The target was protein E6 of Micromys minutus papillomavirus.

Target sequence: MPQPTRPYSFMELCREYTLEQLLKFLNVTLDTLMLPCHFCSSFMDLNNKASYLASQLKVIVKDCCFKGACIKCRRKLAFAERQKYQVCVGEADLVEAMVGSHVINLTVRCSECLALLTASEKLDAKCELQTFILVRHMWRTSCRACRTPAIEC

Starting nanobody binder, numbered sequentially along its chain: EVQLVESGGGLVQPGRSLTLSCAASGFSVSENGVGWYRQAPGKQRELVAAINGDGASYADSVKGRFTISRDNAKNSIYLQMNSLRPEDTALYYCAALLLRSGIWHFYWGQGTQVTVSS

Co-folded model of the target and the binder:
């Protein structure tokens, strides 16, 4: 088990509302929303908030505050979670056989940044023979942005 | 309660064959995807074979050599391993993924050791 004083899964902290739903609820824009990162306590700049929104992640609700996770912290958390809770790896055909569903109908998040993969990204991953990783209860593979090694990952 | 109990492992010479068996309880092998994964020392657990109502799938490393099957009446799963290689040495687990309350739960047994050595 992870350390007793820290949450061990970012996804377990994410609760009922997406960032999009939060913006509607508070009637504010992404630019004006003050959204701190739960893990480093810095307020997220517009780029980090946009990345969070595009990733379709739910917000963290703690101490009557809404918080997110900046890109840097999300990558650290995803790496730590894979190291501790990776269950298995598999090729797309095998994953499909195990879950009884085509990959386009399977919820998959990026193994590096936790962004939700689009249907086209999942098809690309299958066609390019990318490895799928089961971490806790969710399948992961690299999204288009993180898959390109010459850019940044 | 979901249980998977593997058996049939052992020490074999390269090129020989071995059959692994898995008795399942707490769910139906006929209604869910089931499979085998393996873990070699220092390596990640990897799926090697899976079967569902649409048929069987295999990792490229074992295609043509391994055959997965099931016996729905006995609620059991089998892995026939032919032309075994030293690279197939691993702890082999029978596995199922079950969808419960919107979350996939991975179940496996204690595993059975297969050692391929000359």

All structures and binding effects described here were computed, not observed in experiments.

The first candidate carried A56K, at a CDR2 alanine that had no stable contact with the target. It was a slightly better predicted binder and replaced the starting design as the reference, the design on which further mutations were made. The lysine found no steady partner either, so the contacts did not explain the gain.

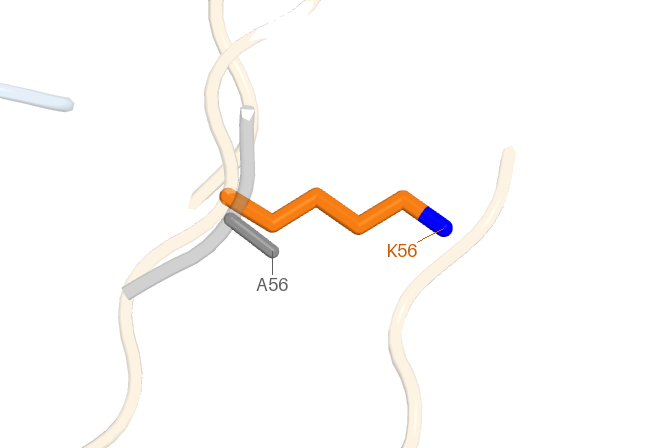
A56K, with the old side chain gray and the new one orange; target residues, blue in close-ups, are too distant to be drawn here. The close-ups each come from a single predicted structure, whose polar contacts are dashed; the text goes by what most predictions agree on, which may be fewer bonds.

G33F/W104N changed a CDR1 glycine that grazed target A97 and M98, and a CDR3 tryptophan that rested on target V99 and hydrogen-bonded through its backbone to H137. The candidate was predicted to bind far worse and was dropped. It could not be placed reliably on the target. Crowding at position 33 or loss of the tryptophan ring might have been responsible.

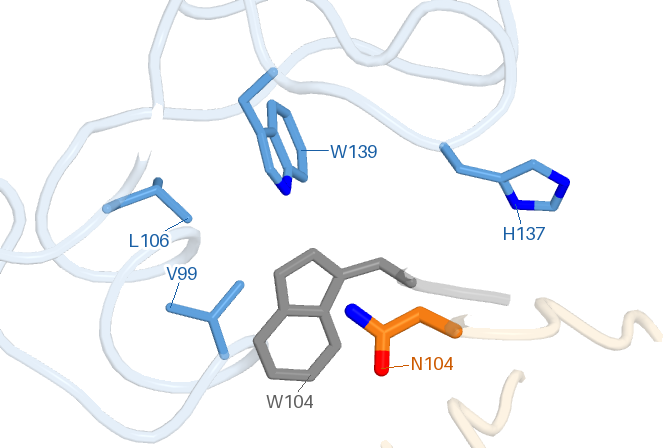
W104N, with target V99, L106, H137 and W139.

I103L exchanged a CDR3 isoleucine lying against target H137 for its isomer. Predicted binding was essentially unchanged, and the reference stood. Leucine met the same histidine, suggesting that this contact did not depend on where the side chain branched.

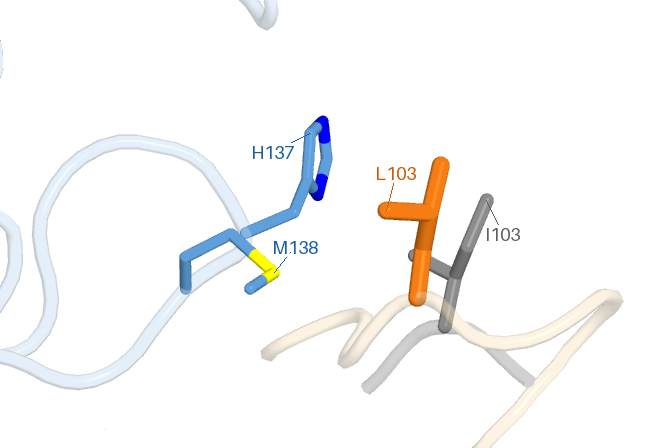
I103L, with target H137 and M138.

A50Y/L97W enlarged two binder residues: A50 in CDR2, which touched target M98, and L97 in CDR3, which touched M98 and V99. This was a far poorer predicted binder and was discarded. No dependable model of the complex emerged. One or both aromatic rings probably needed more room than the space around the methionine offered.

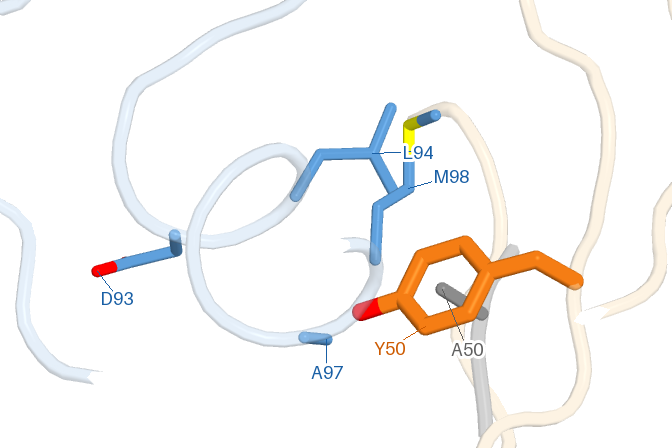
A50Y, with target D93, L94, A97 and M98.

G55R put arginine in place of a CDR2 glycine with no lasting target contact. The candidate was predicted to bind better and became the reference. The arginine formed salt bridges with target D93 and E96 and lay along E96 and A97, while binder S57 gained a hydrogen bond to the D93 backbone. Reaching this acidic helix apparently outweighed the nearby positive charge of target K126.

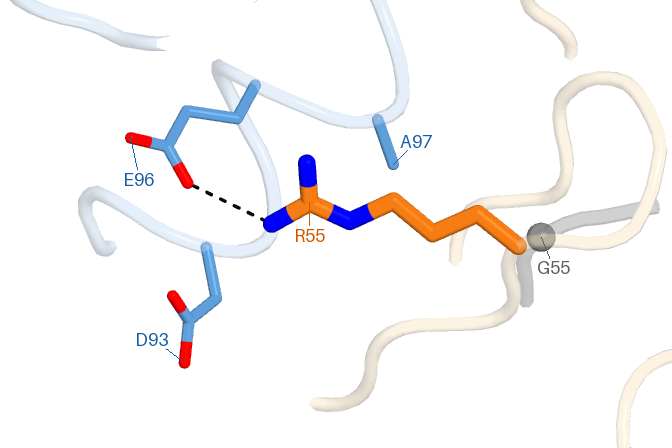
G55R, with target D93, E96 and A97.

N52V/Y58F removed two polar groups from CDR2. The asparagine had touched target A97 and hydrogen-bonded to its backbone, whereas the tyrosine only brushed E91 and L94. The result was a poorer predicted binder and was not kept. Valine contacted target A97 and G100, phenylalanine stayed peripheral, and binder R55 lost its contact with A97. Valine's inability to form a side-chain hydrogen bond may have contributed, though neither mutation was tested alone.

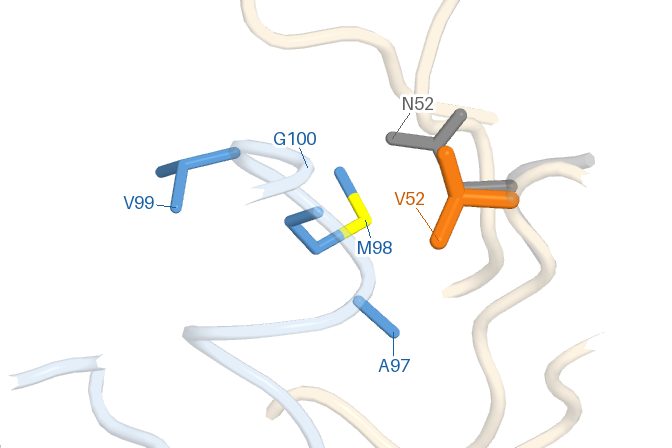
N52V, with target A97, M98, V99 and G100.

G102S added a small polar side chain at a CDR3 position that did not engage the target. It made no appreciable difference to predicted binding, so glycine stayed. The serine also remained free, and contacts gained and lost elsewhere seemed to balance.

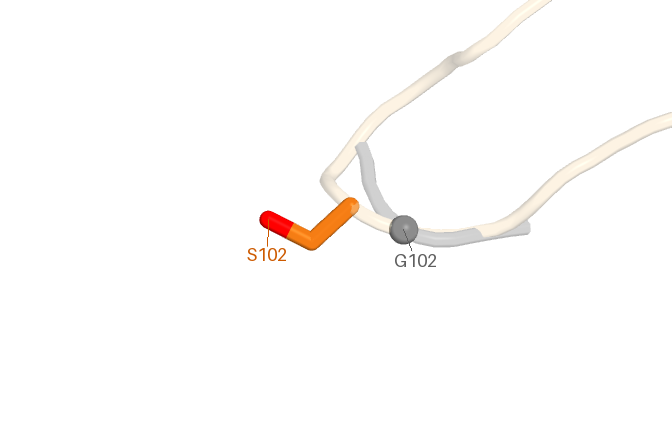
G102S, with no target residue near enough to show.

G35Y/W104Q altered a CDR1 glycine just within reach of target M98, together with the tryptophan that met target V99 and H137. Predicted to bind far worse, the candidate was set aside. Its position on the target was too uncertain to assign contacts. A tyrosine crowding M98 was a plausible cause, but the glutamine could not be excluded.

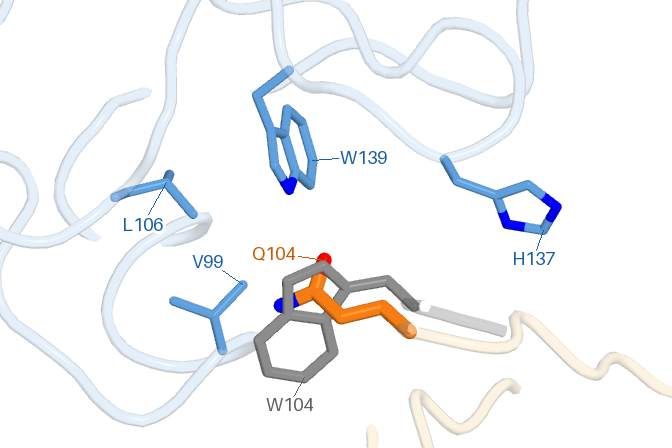
W104Q, with target V99, L106, H137 and W139.

Y58V/L99K shortened the CDR2 tyrosine that skimmed target E91 and L94, and replaced an unengaged CDR3 leucine with lysine. This slightly better predicted binder became the reference. Valine remained marginal and lysine had no steady partner. Binder N52 and R55 gained contact with target G100, and A50 with A97, although R55 gave up its salt bridge to D93. The small gain may have reflected this resettling of CDR2.

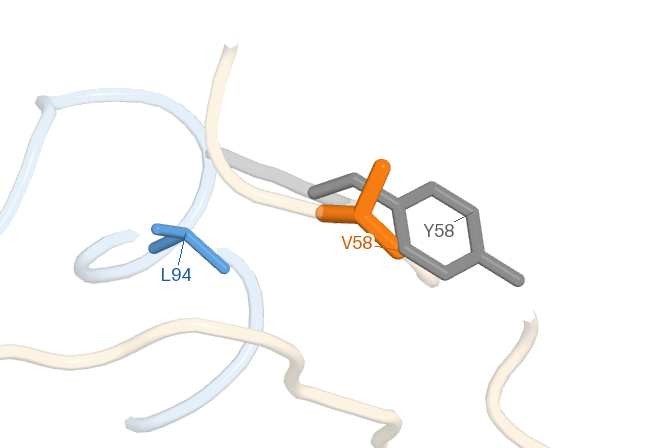
Y58V, with target L94.

V58Y/F106L restored tyrosine at that peripheral position and replaced the CDR3 phenylalanine seated against target V87 and L134. The candidate was predicted to bind about as well as the reference, which was retained. Tyrosine again made only glancing contacts. Leucine kept L134 but not V87, which binder W108 now touched, perhaps in compensation.

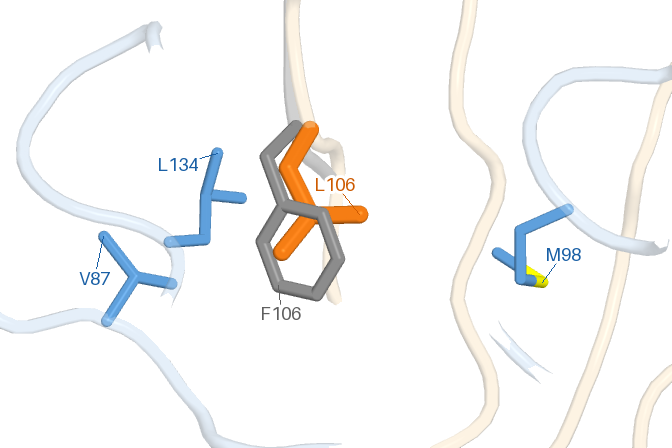
F106L, with target V87, M98 and L134.

N52W introduced a large ring where the CDR2 asparagine bonded to the backbone of target A97 and touched G100. Predicted binding was about the same, and the mutation was not adopted. Tryptophan spread over target M98, V99 and G100. The position evidently had room for bulk, and broader packing may have made up for the lost hydrogen bond.

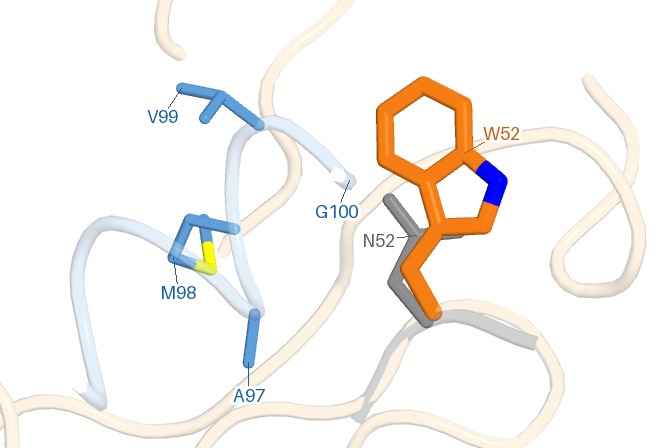
N52W, with target A97, M98, V99 and G100.

R55N/I103Q replaced the arginine, by then lying against target A97, G100 and S101, and the isoleucine beside target H137. The candidate was neither a better nor a poorer predicted binder, leaving the reference in place. Asparagine made no stable contact, while glutamine still met H137. New CDR3 contacts, including binder H105 with H137, may have offset the loss, or the arginine may have mattered less in this background.

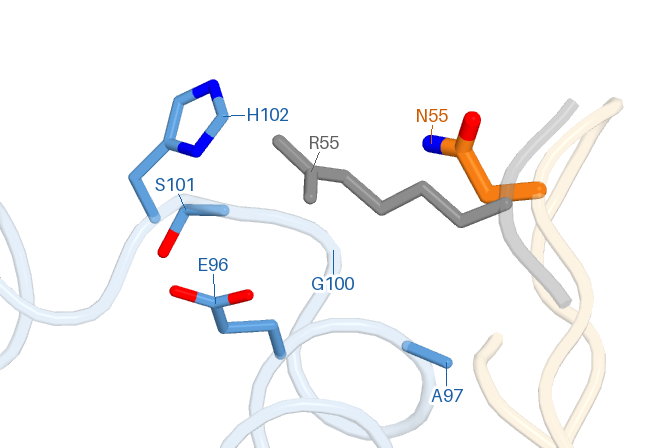
R55N, with target E96, A97, G100, S101 and H102.

S57A took the hydroxyl from a CDR2 serine next to target D93 and L94. Predicted binding held level, and the reference did not change. Alanine touched both residues too, which suggested that the hydroxyl was dispensable.

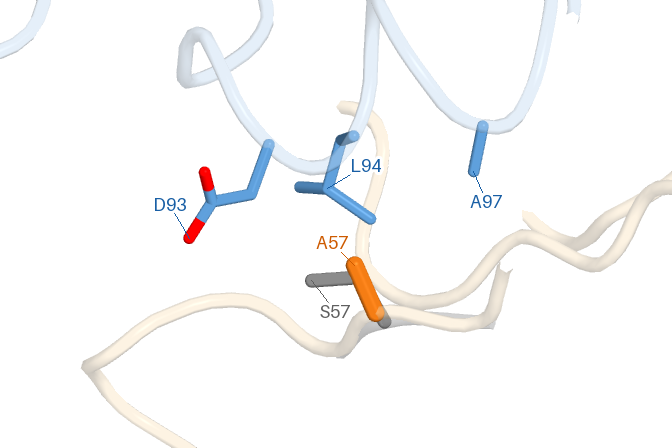
S57A, with target D93, L94 and A97.

R55G/F106Q removed the side chain that reached target A97, G100 and S101, and put an amide in place of the ring against V87 and L134. The candidate was predicted to bind worse and was rejected. Glycine had no steady contact, and glutamine only grazed target M98 and L134. Since other replacements of R55 and F106 had been tolerated, a polar group on this hydrophobic patch was a reasonable suspect, although the glycine may have shared the cost.

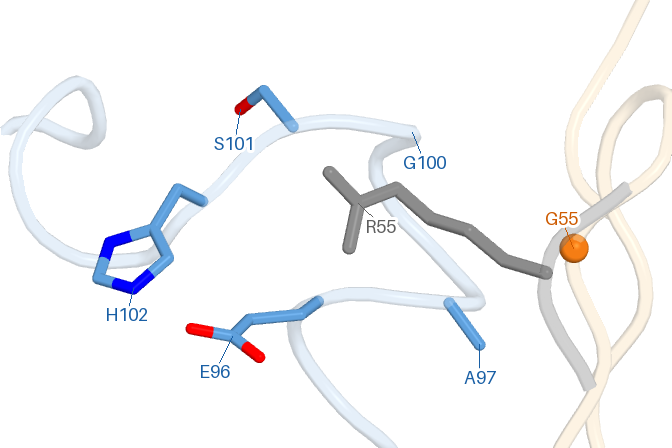
R55G, with target E96, A97, G100, S101 and H102.

G33V/I103Y added bulk at the CDR1 glycine bordering target A97 and M98, and at the isoleucine against target H137. It was a far poorer predicted binder and went no further. No trustworthy binding arrangement was found. Both candidates that enlarged G33 had fared badly, hinting at a lack of space there, but each had carried a second mutation.

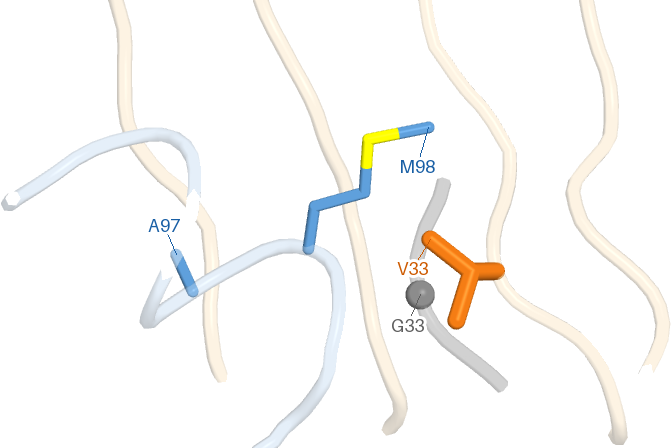
G33V, with target A97 and M98.

S101D/W104N changed two CDR3 residues: a serine without a regular partner, and the tryptophan that leaned on target V99 and bonded through its backbone to H137. The candidate was predicted to bind better and became the reference. Asparagine lost the V99 contact but kept the backbone bond, and aspartate remained unpaired. Binder F106 gained contact with target M98, and W108 with V87, so the loop may have settled more favorably. Neither mutation could be credited alone, but the result pointed to G33F as the likelier liability in G33F/W104N.

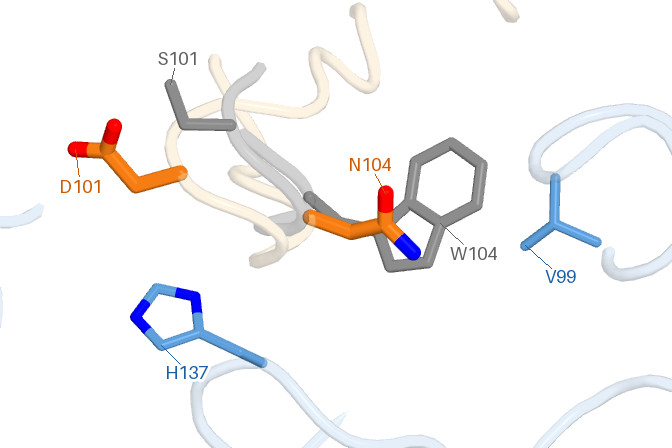
S101D/W104N, with target V99 and H137.

R55I/N104W replaced the arginine along target A97, G100 and S101, and restored tryptophan where asparagine offered only its backbone bond to H137. Predicted binding was comparable, and the reference was kept. Isoleucine touched just A97, while tryptophan regained target V99 and preserved the bond. Either the two effects cancelled or neither side chain was decisive.

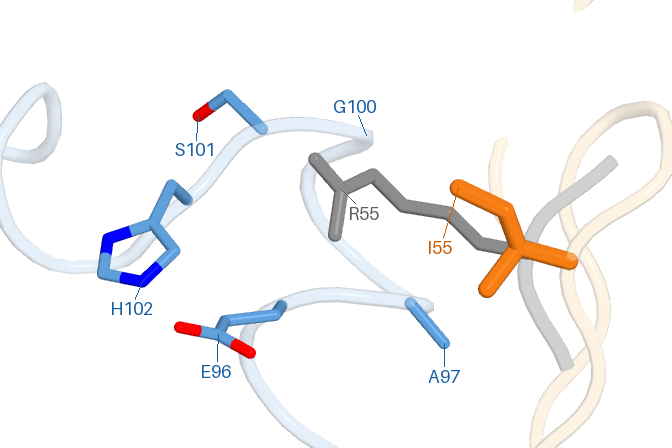
R55I, with target E96, A97, G100, S101 and H102.

The best design overall carried G55R/A56K/Y58V/L99K/S101D/W104N. It was a far better predicted binder than the starting nanobody, with moderate confidence in the modelled interface.

Final sequence: EVQLVESGGGLVQPGRSLTLSCAASGFSVSENGVGWYRQAPGKQRELVAAINGDRKSVADSVKGRFTISRDNAKNSIYLQMNSLRPEDTALYYCAALLKRDGINHFYWGQGTQVTVSS

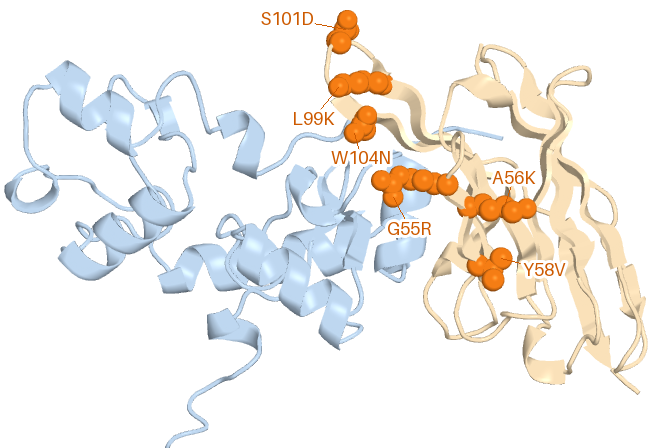
The final complex, with the target pale blue, the binder pale orange and side chains that differ from the start as orange spheres.

The predictions favored a binder that engaged both the target strand at V87–G90 and the helix at D93–V99. Binder framework residues R45 and L47 held the strand through backbone hydrogen bonds to V89, with Q44 bonding to target Q86, although none of the three was varied. Hydrophobic binder side chains at 47, 50, 97, 106 and 108 covered the patch formed by target V87, L94, M98 and L134. At binder position 106, phenylalanine or leucine appeared more suitable than glutamine.

In CDR2, the predictions favored arginine over glycine at 55, beside the acidic helix, though its salt bridges did not persist and asparagine or isoleucine was tolerated in paired mutations. Lysine was slightly preferred at 56. Position 52 accepted a hydrogen-bonding asparagine or a broad tryptophan, and 57 accepted serine or alanine. In CDR3, isoleucine, leucine or glutamine at 103 could meet target H137, and the backbone bond from 104 needed no large ring. The clearest thing to avoid was extra bulk around target M98: every candidate predicted to bind far worse had enlarged binder G33, G35, or A50 and L97 together, although none of those mutations was examined alone.